# Minibinder mutations against a copper-binding protein from Rhodobacterales

Target sequence: MRNIRFALASAAFLTGASGALAEVHEVQILNGAYFPPTVYAKTGDSIVFYNASFSEHVVGAPTKEWSSDKIPVDGSFTLLLDETTPARFEGEAHDATYMEGEIVLTAVVN

Starting minibinder: MSEEDFIEIIRLIEKILEMANERERKNIEELARLAIKDKDDPDIIEHILRILKRMERQLKAQQ

A model of the two together, with the target as the first chain:
Amino acid sequence: MRNIRFALASAAFLTGASGALAEVHEVQILNGAYFPPTVYAKTGDSIVFYNASFSEHVVGAPTKEWSSDKIPVDGSFTLLLDETTPARFEGEAHDATYMEGEIVLTAVVN
Amino acid sequence: MSEEDFIEIIRLIEKILEMANERERKNIEELARLAIKDKDDPDIIEHILRILKRMERQLKAQQ
């Protein structure tokens, strides 16, 4: 009899209590689309991609700068945002439909 | 699908449509079509309810 081992996908949640606020944005992976399709965020925030579809999903930048592993059904992947994060993310639905989303960095003031 | 699930789906869709932009509305319409198509599959209906509840929370957080 094999031991059941839970592969804990550690969701490292950054919650700042000091007034430097890092927010966590959730994007649902649906069958054929991301929701919300546009994420308004700041450098230092994170996006959690939650797989609410019926199949495994790989999300990543078109530039290949980042990519998740296969995200199982009901699994998640967390992306930490910085000023170099590409503005777009993409994936392919089970039926090969192209899926696309966008990150808009809204609070960079210099 | 049960009468209770149907009522809850309609309630969630109405709430979400109050907050959704045009692009987000397309996602909701697709879920509604799926619920009608698979109305007799309780696992699919439960899954759709979870998606809709998340959408409501996500849109509320943006207000």

Every structure here, and every reported change in binding, is a computational estimate rather than a measurement.

## R54K+L59M

In helix 3 of the binder, Arg54 forms a salt bridge with the target's Glu26 and lies against Gln28 and Tyr50, while Leu59 touches the target's Phe35. This candidate looks like a much worse binder in the predictions than its parent, the starting design.

No reliable bound arrangement emerges. Lysine keeps the charge but lacks arginine's flat guanidinium group, which may matter here, though L59M could also be responsible.

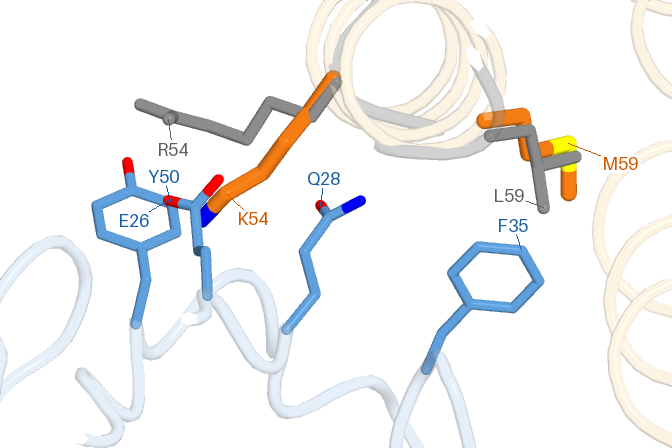
R54K+L59M overlaid on the parent's pose near target Glu26, Gln28, Phe35 and Tyr50, with old side chains gray, new ones orange and target residues blue. Each close-up shows one of several predicted models, with close polar atoms joined by dashes; the text goes by what most predictions agree on, which may be fewer bonds.

## D43K

Asp43, early in binder helix 3, has no consistent contact with the target. The calculations indicate that D43K disfavors complex formation.

The binder's placement becomes uncertain, which the contacts don't explain. Aspartate often stabilizes the start of a helix, so the cost may be internal.

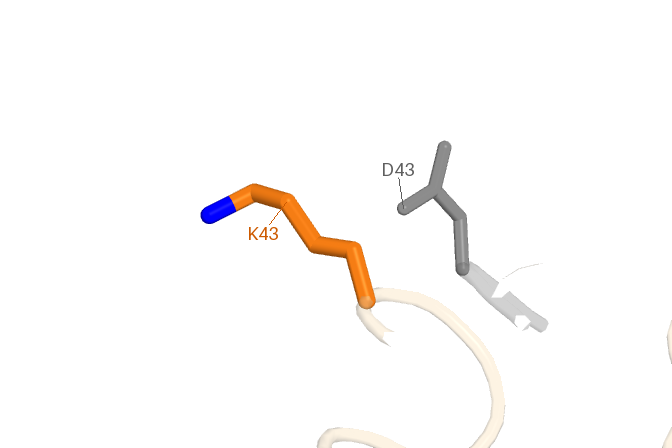
D43K, with no target residue near enough to show.

## R54K+M55L

Binder Arg54 pairs with target Glu26, and its neighbor Met55 rests on target Phe35. Together, these mutations sharply reduce predicted affinity.

The model cannot dock this candidate convincingly. R54K is a suspect in both pairs containing it, but branched leucine might also fit Phe35 less well than flexible methionine.

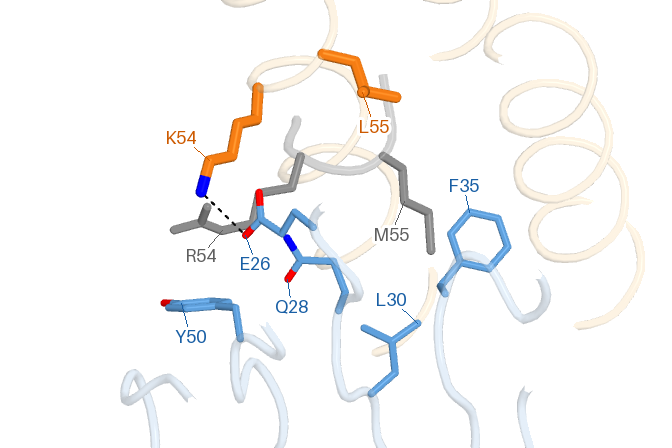
R54K+M55L beside target Glu26, Gln28, Leu30, Phe35 and Tyr50.

## I51W+L59F

Binder Ile51, in helix 3, sits against target Leu30 and Ala52 and hydrogen-bonds through its backbone to Gln28. Binder Leu59 meets Phe35. The I51W+L59F candidate looks like a far poorer binder in the model.

It has no dependable pose. Either aromatic ring could be too bulky for a space that suits an aliphatic side chain.

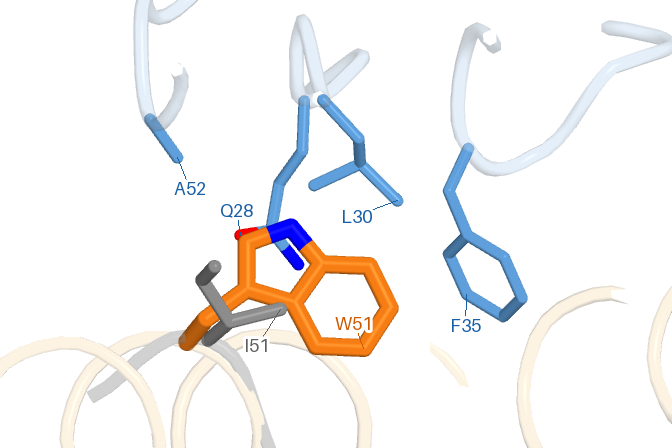
I51W overlaid on the parent's pose, with target Gln28, Leu30, Phe35 and Ala52.

## E18P+R23E

Glu18, in binder helix 1, makes no lasting target contact. Arg23, in helix 2, leans on target Pro37 and hydrogen-bonds to the backbone of Glu100. The calculations indicate that E18P+R23E strongly favors complex formation, and it becomes the parent.

Pro18 stays off the interface, and Glu23 keeps the Pro37 contact without the hydrogen bond. Binder Gln58 also stops packing against target Gln28. These contacts don't explain the gain. Proline might reshape the end of helix 1, or the charge reversal might help, but neither is tested alone.

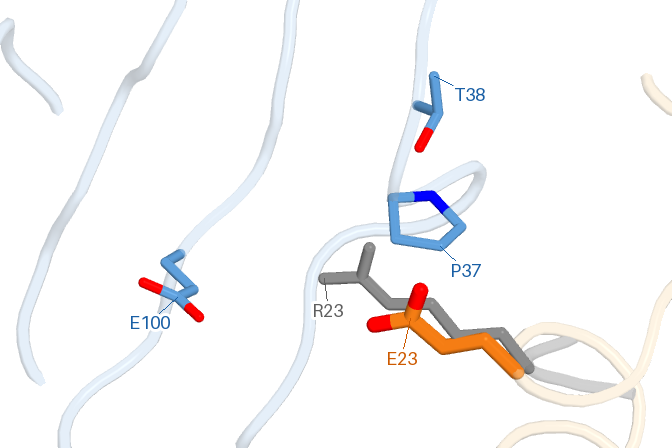
R23E with target Pro37, Thr38 and Glu100.

## E24N

Glu24, in binder helix 2, lies against the target's Phe35 ring. The E24N mutation greatly reduces predicted affinity.

Asn24 still touches Phe35, so no lost contact accounts for this. Glutamate's length, charge or stronger helix preference may be what counts.

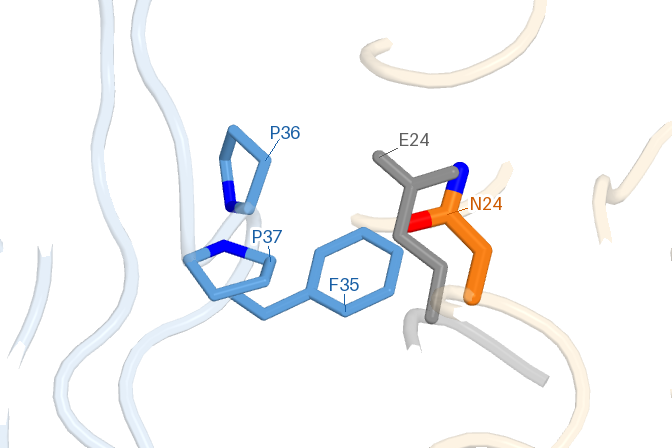
E24N beside target Phe35, Pro36 and Pro37.

## H47F

His47, in binder helix 3, contacts the target loop at Ala52 and Phe54 and hydrogen-bonds to the Ala52 backbone. H47F looks like a much weaker binder in the calculations.

Phe47 touches both residues but cannot make the hydrogen bond. That suggests this loop needs a polar partner as well as a ring.

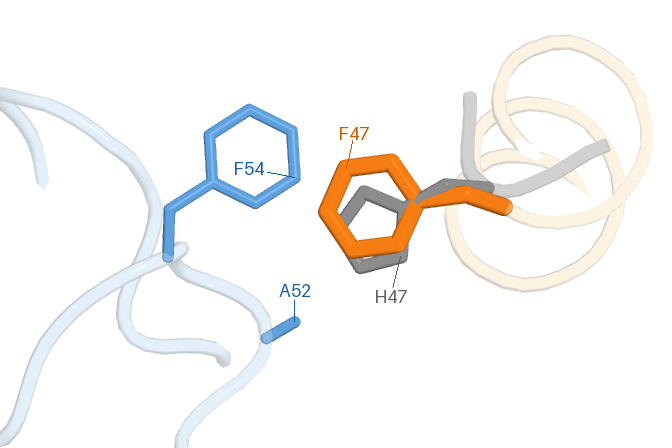
H47F with target Ala52 and Phe54.

## E23A+I51L

Binder Glu23 rests on target Pro37, while binder Ile51 contacts Leu30, Ala52 and, through its backbone, Gln28. The calculations indicate that this pair heavily disfavors complex formation.

The binder shifts position. Ala23 only grazes Pro37, and Leu51 keeps the packing but loses the Gln28 hydrogen bond. Either the shorter side chain or the altered branching could upset the fit.

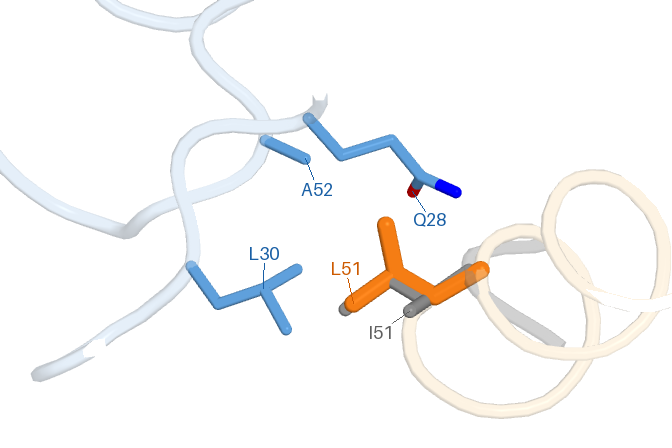
I51L beside target Gln28, Leu30 and Ala52.

## E30M

Glu30, in binder helix 2, does not regularly touch the target. E30M substantially lowers modelled affinity.

Met30 makes no regular contact either, so the interface offers no explanation. Losing the charge might affect the binder's own fold.

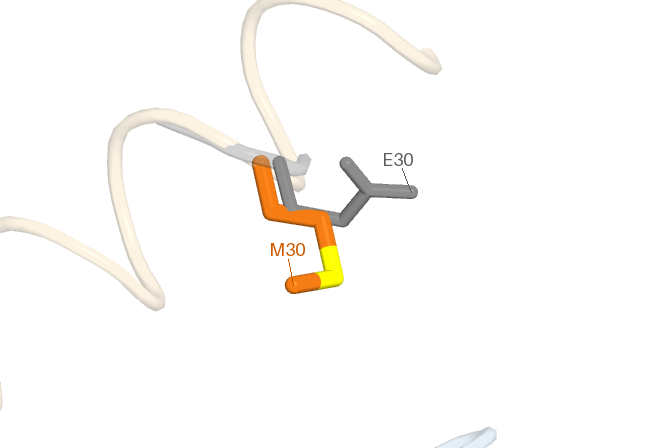
E30M, with no target residue within drawing distance.

## E46R+H47N

In binder helix 3, Glu46 is off the interface, while His47 engages target Ala52 and Phe54. This candidate is predicted to be a far worse binder than the parent.

Its docking is unresolved. Asparagine can hydrogen-bond but offers Phe54 no ring, and the neighboring charge reversal may carry its own cost.

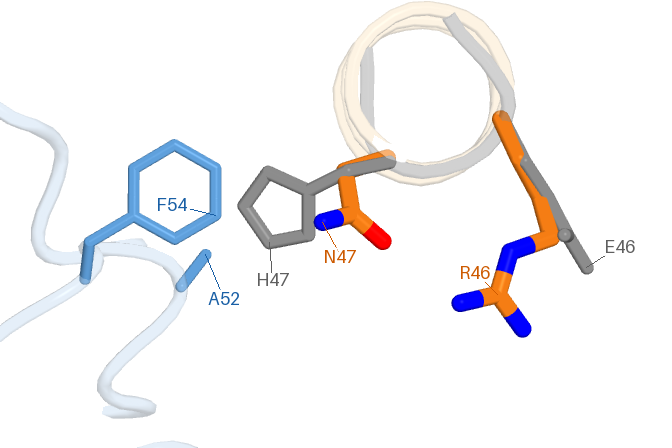
E46R+H47N overlaid on the parent's pose near target Ala52 and Phe54.

## I51Y+R54L

Binder Ile51 covers target Leu30 and Ala52, and one turn along, Arg54 reaches Glu26, Gln28 and Tyr50. The calculations show I51Y+R54L strongly disfavoring the complex.

No trustworthy pose results. Leucine cannot form the salt bridge and tyrosine may crowd the site, so either could be the cause.

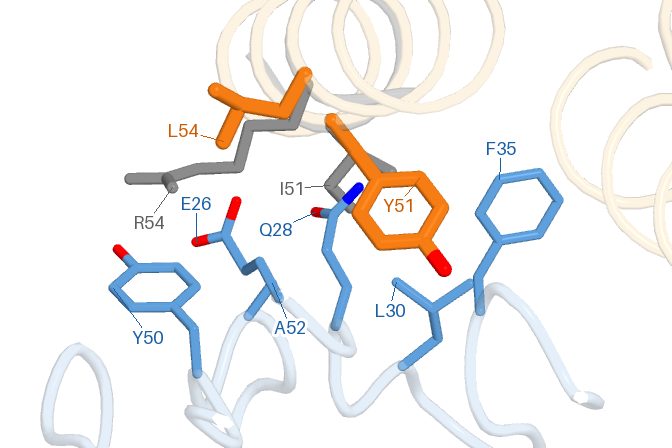
I51Y+R54L overlaid on the parent's pose, with target Glu26, Gln28, Leu30, Phe35, Tyr50 and Ala52.

## R54K+Q58V

Binder Arg54 pairs with target Glu26. Gln58, further along helix 3, hydrogen-bonds to target Gln28 and the backbones of Glu26 and Phe35, and also packs against Phe35. These mutations cut predicted affinity steeply.

The model finds no settled arrangement. Valine's side chain cannot replace those hydrogen bonds, although its effect can't be separated from R54K.

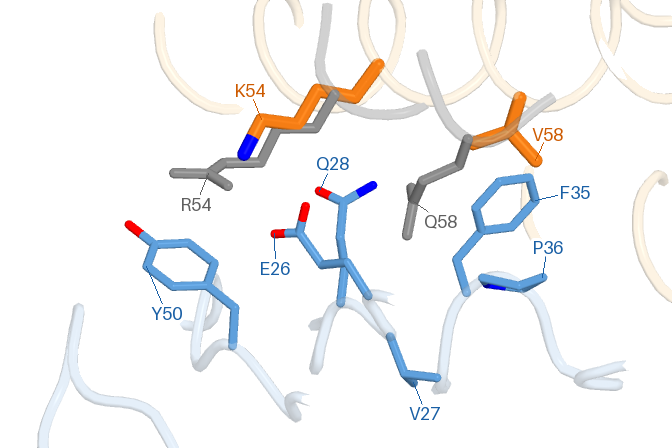
R54K+Q58V among target Glu26, Val27, Gln28, Phe35, Pro36 and Tyr50.

## H47L+R54M

Binder His47 hydrogen-bonds to the target's Ala52 backbone, and binder Arg54 supplies the salt bridge to Glu26. H47L+R54M looks like a much poorer binder in the predictions.

The placement is again unreliable. Both replacements are nonpolar, and hydrophobic contact alone probably cannot stand in for these directional interactions.

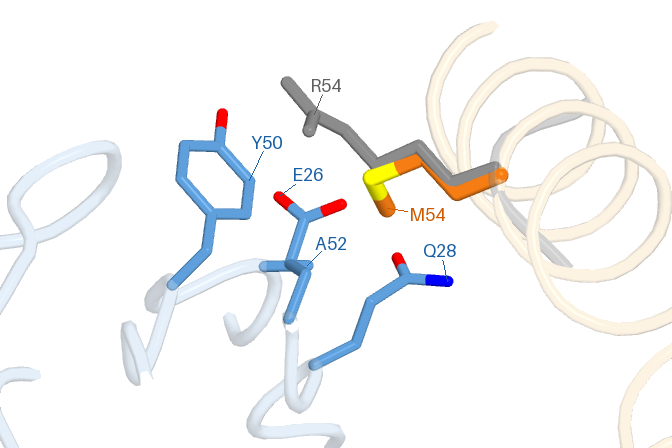
R54M overlaid on the parent's pose near target Glu26, Gln28, Tyr50 and Ala52.

## E24I

The parent's Glu24 borders target Phe35. The calculations indicate that E24I strongly disfavors complex formation.

Ile24 still meets Phe35, but other contacts rearrange. Binder Asn27 moves from Phe35 to Leu30, binder Ile44 picks up Phe54, and binder Gln58 loses its hydrogen bond to the Phe35 backbone. The branched side chain may seat the helices less favorably.

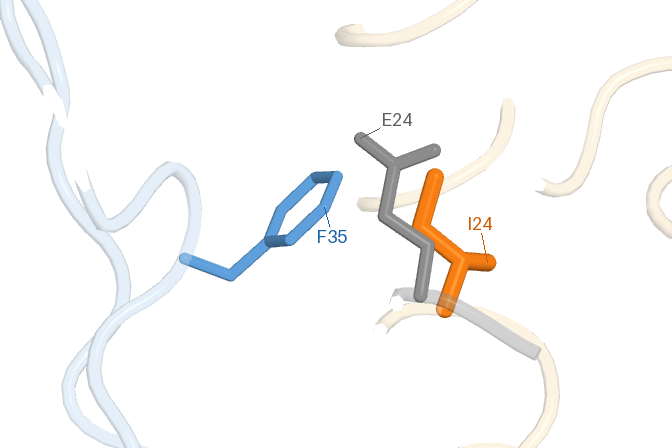
E24I beside target Phe35, with the parent overlaid on the candidate's pose.

## R54I

Binder Arg54 spans target Glu26, Gln28 and Tyr50. On its own, R54I drastically reduces predicted affinity.

No convincing complex forms in the model. This single mutation points to Arg54 itself as important, probably because its charge and reach suit these strand residues.

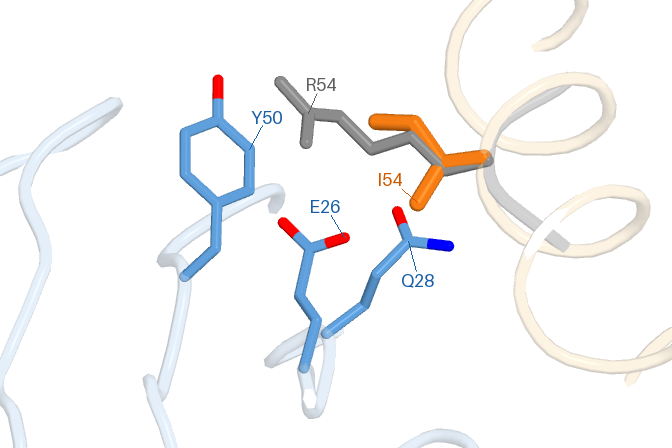
R54I overlaid on the parent's pose, with target Glu26, Gln28 and Tyr50.

## E24F

Binder Glu24 sits alongside the target's Phe35 ring. The E24F candidate is modelled as a far worse binder than the parent.

It has no credible pose, and so no evidence of ring stacking. Asparagine, isoleucine and phenylalanine all do poorly here, which suggests a need for glutamate's charge or flexible shape.

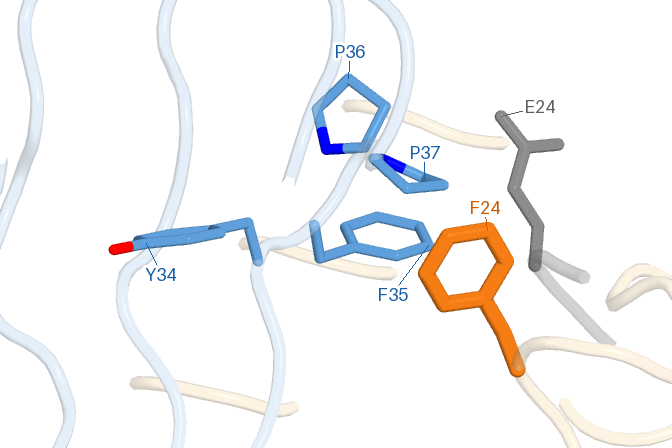
E24F near target Tyr34, Phe35, Pro36 and Pro37.

## N27F+Q58R

Asn27, in binder helix 2, touches target Phe35, and binder Gln58 hydrogen-bonds to Glu26, Gln28 and Phe35. The calculations indicate that N27F+Q58R greatly disfavors the complex.

The binding geometry is undetermined. Phenylalanine may be too large, or arginine may fail to replace an amide that both donates and accepts hydrogen bonds.

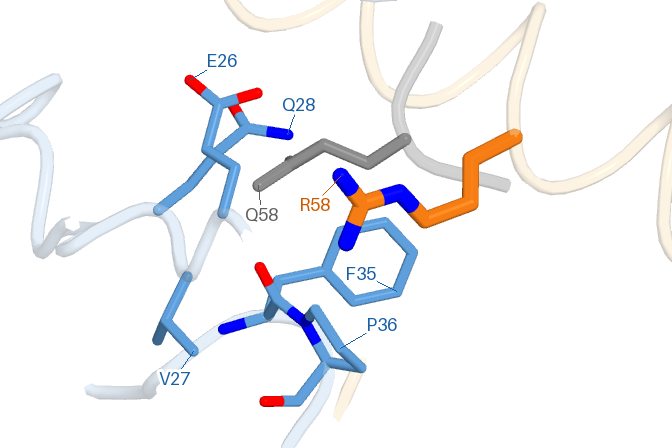
Q58R with target Glu26, Val27, Gln28, Phe35 and Pro36.

## A32K+Q62M

Ala32, in binder helix 2, is away from the interface, and Gln62, at the end of helix 3, just brushes target Pro36. A32K+Q62M enhances predicted affinity and becomes the new parent.

Neither new residue contacts the target consistently, and binder His47 and Ile51 stop packing against Ala52. The contacts leave the gain unexplained, and it can't be assigned to either mutation.

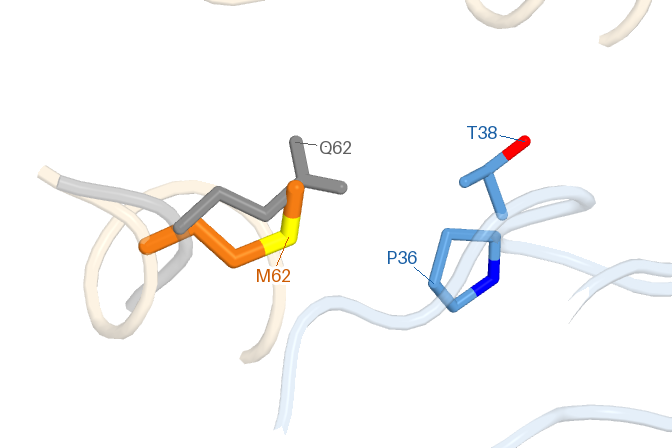
Q62M beside target Pro36 and Thr38.

## N27V

Binder Asn27 presents a polar amide to target Phe35. N27V looks like a better binder than the parent in the calculations, and it is kept.

Val27 contacts both Phe35 and Ala33. A compact hydrophobic side chain probably suits this nonpolar patch better than an amide that must shed water to fit.

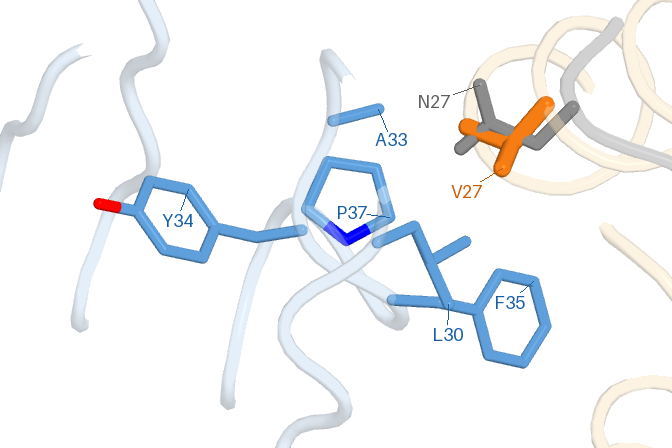
N27V with target Leu30, Ala33, Tyr34, Phe35 and Pro37.

## The resulting design

The best design carries E18P+R23E+N27V+A32K+Q62M. It is predicted to bind far better than the starting design, with a confidently modelled interface.

Final sequence: MSEEDFIEIIRLIEKILPMANEEERKVIEELKRLAIKDKDDPDIIEHILRILKRMERQLKAMQ

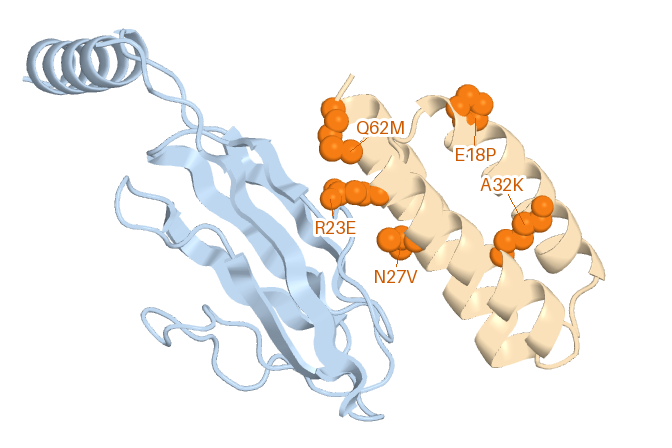
The whole final complex, with the target pale blue, the binder pale orange and side chains that differ from the start as orange spheres.

## What this target wants

The predictions favor a binder that surrounds target Phe35, here with Glu24, Val27, Ile28, Met55, Gln58 and Leu59. Position 27 does well with a small hydrophobic side chain, while position 24 prefers glutamate to every alternative tried. At the edge of the final model, binder Glu23 contacts Pro37 and hydrogen-bonds to Thr38, and binder Met62 rests on Pro36.

Along helix 3, the predictions favor histidine at 47 for the target's Ala52 backbone and arginine at 54 for Glu26, Gln28 and Tyr50. Binder Ile44 adds hydrophobic contact with Phe54. Isoleucine at 51 fits against target Leu30, and glutamine at 58 hydrogen-bonds to Glu26, Gln28 and Phe35, though these two positions are only ever mutated in pairs.

The predictions argue against replacing those polar anchors with hydrophobic residues or adding aromatic bulk at the interface, and no candidate with lysine at 54 improves on its parent. Binder Asp43 and Glu30 are also worth keeping, since mutating either lowers predicted affinity even though neither steadily touches the target.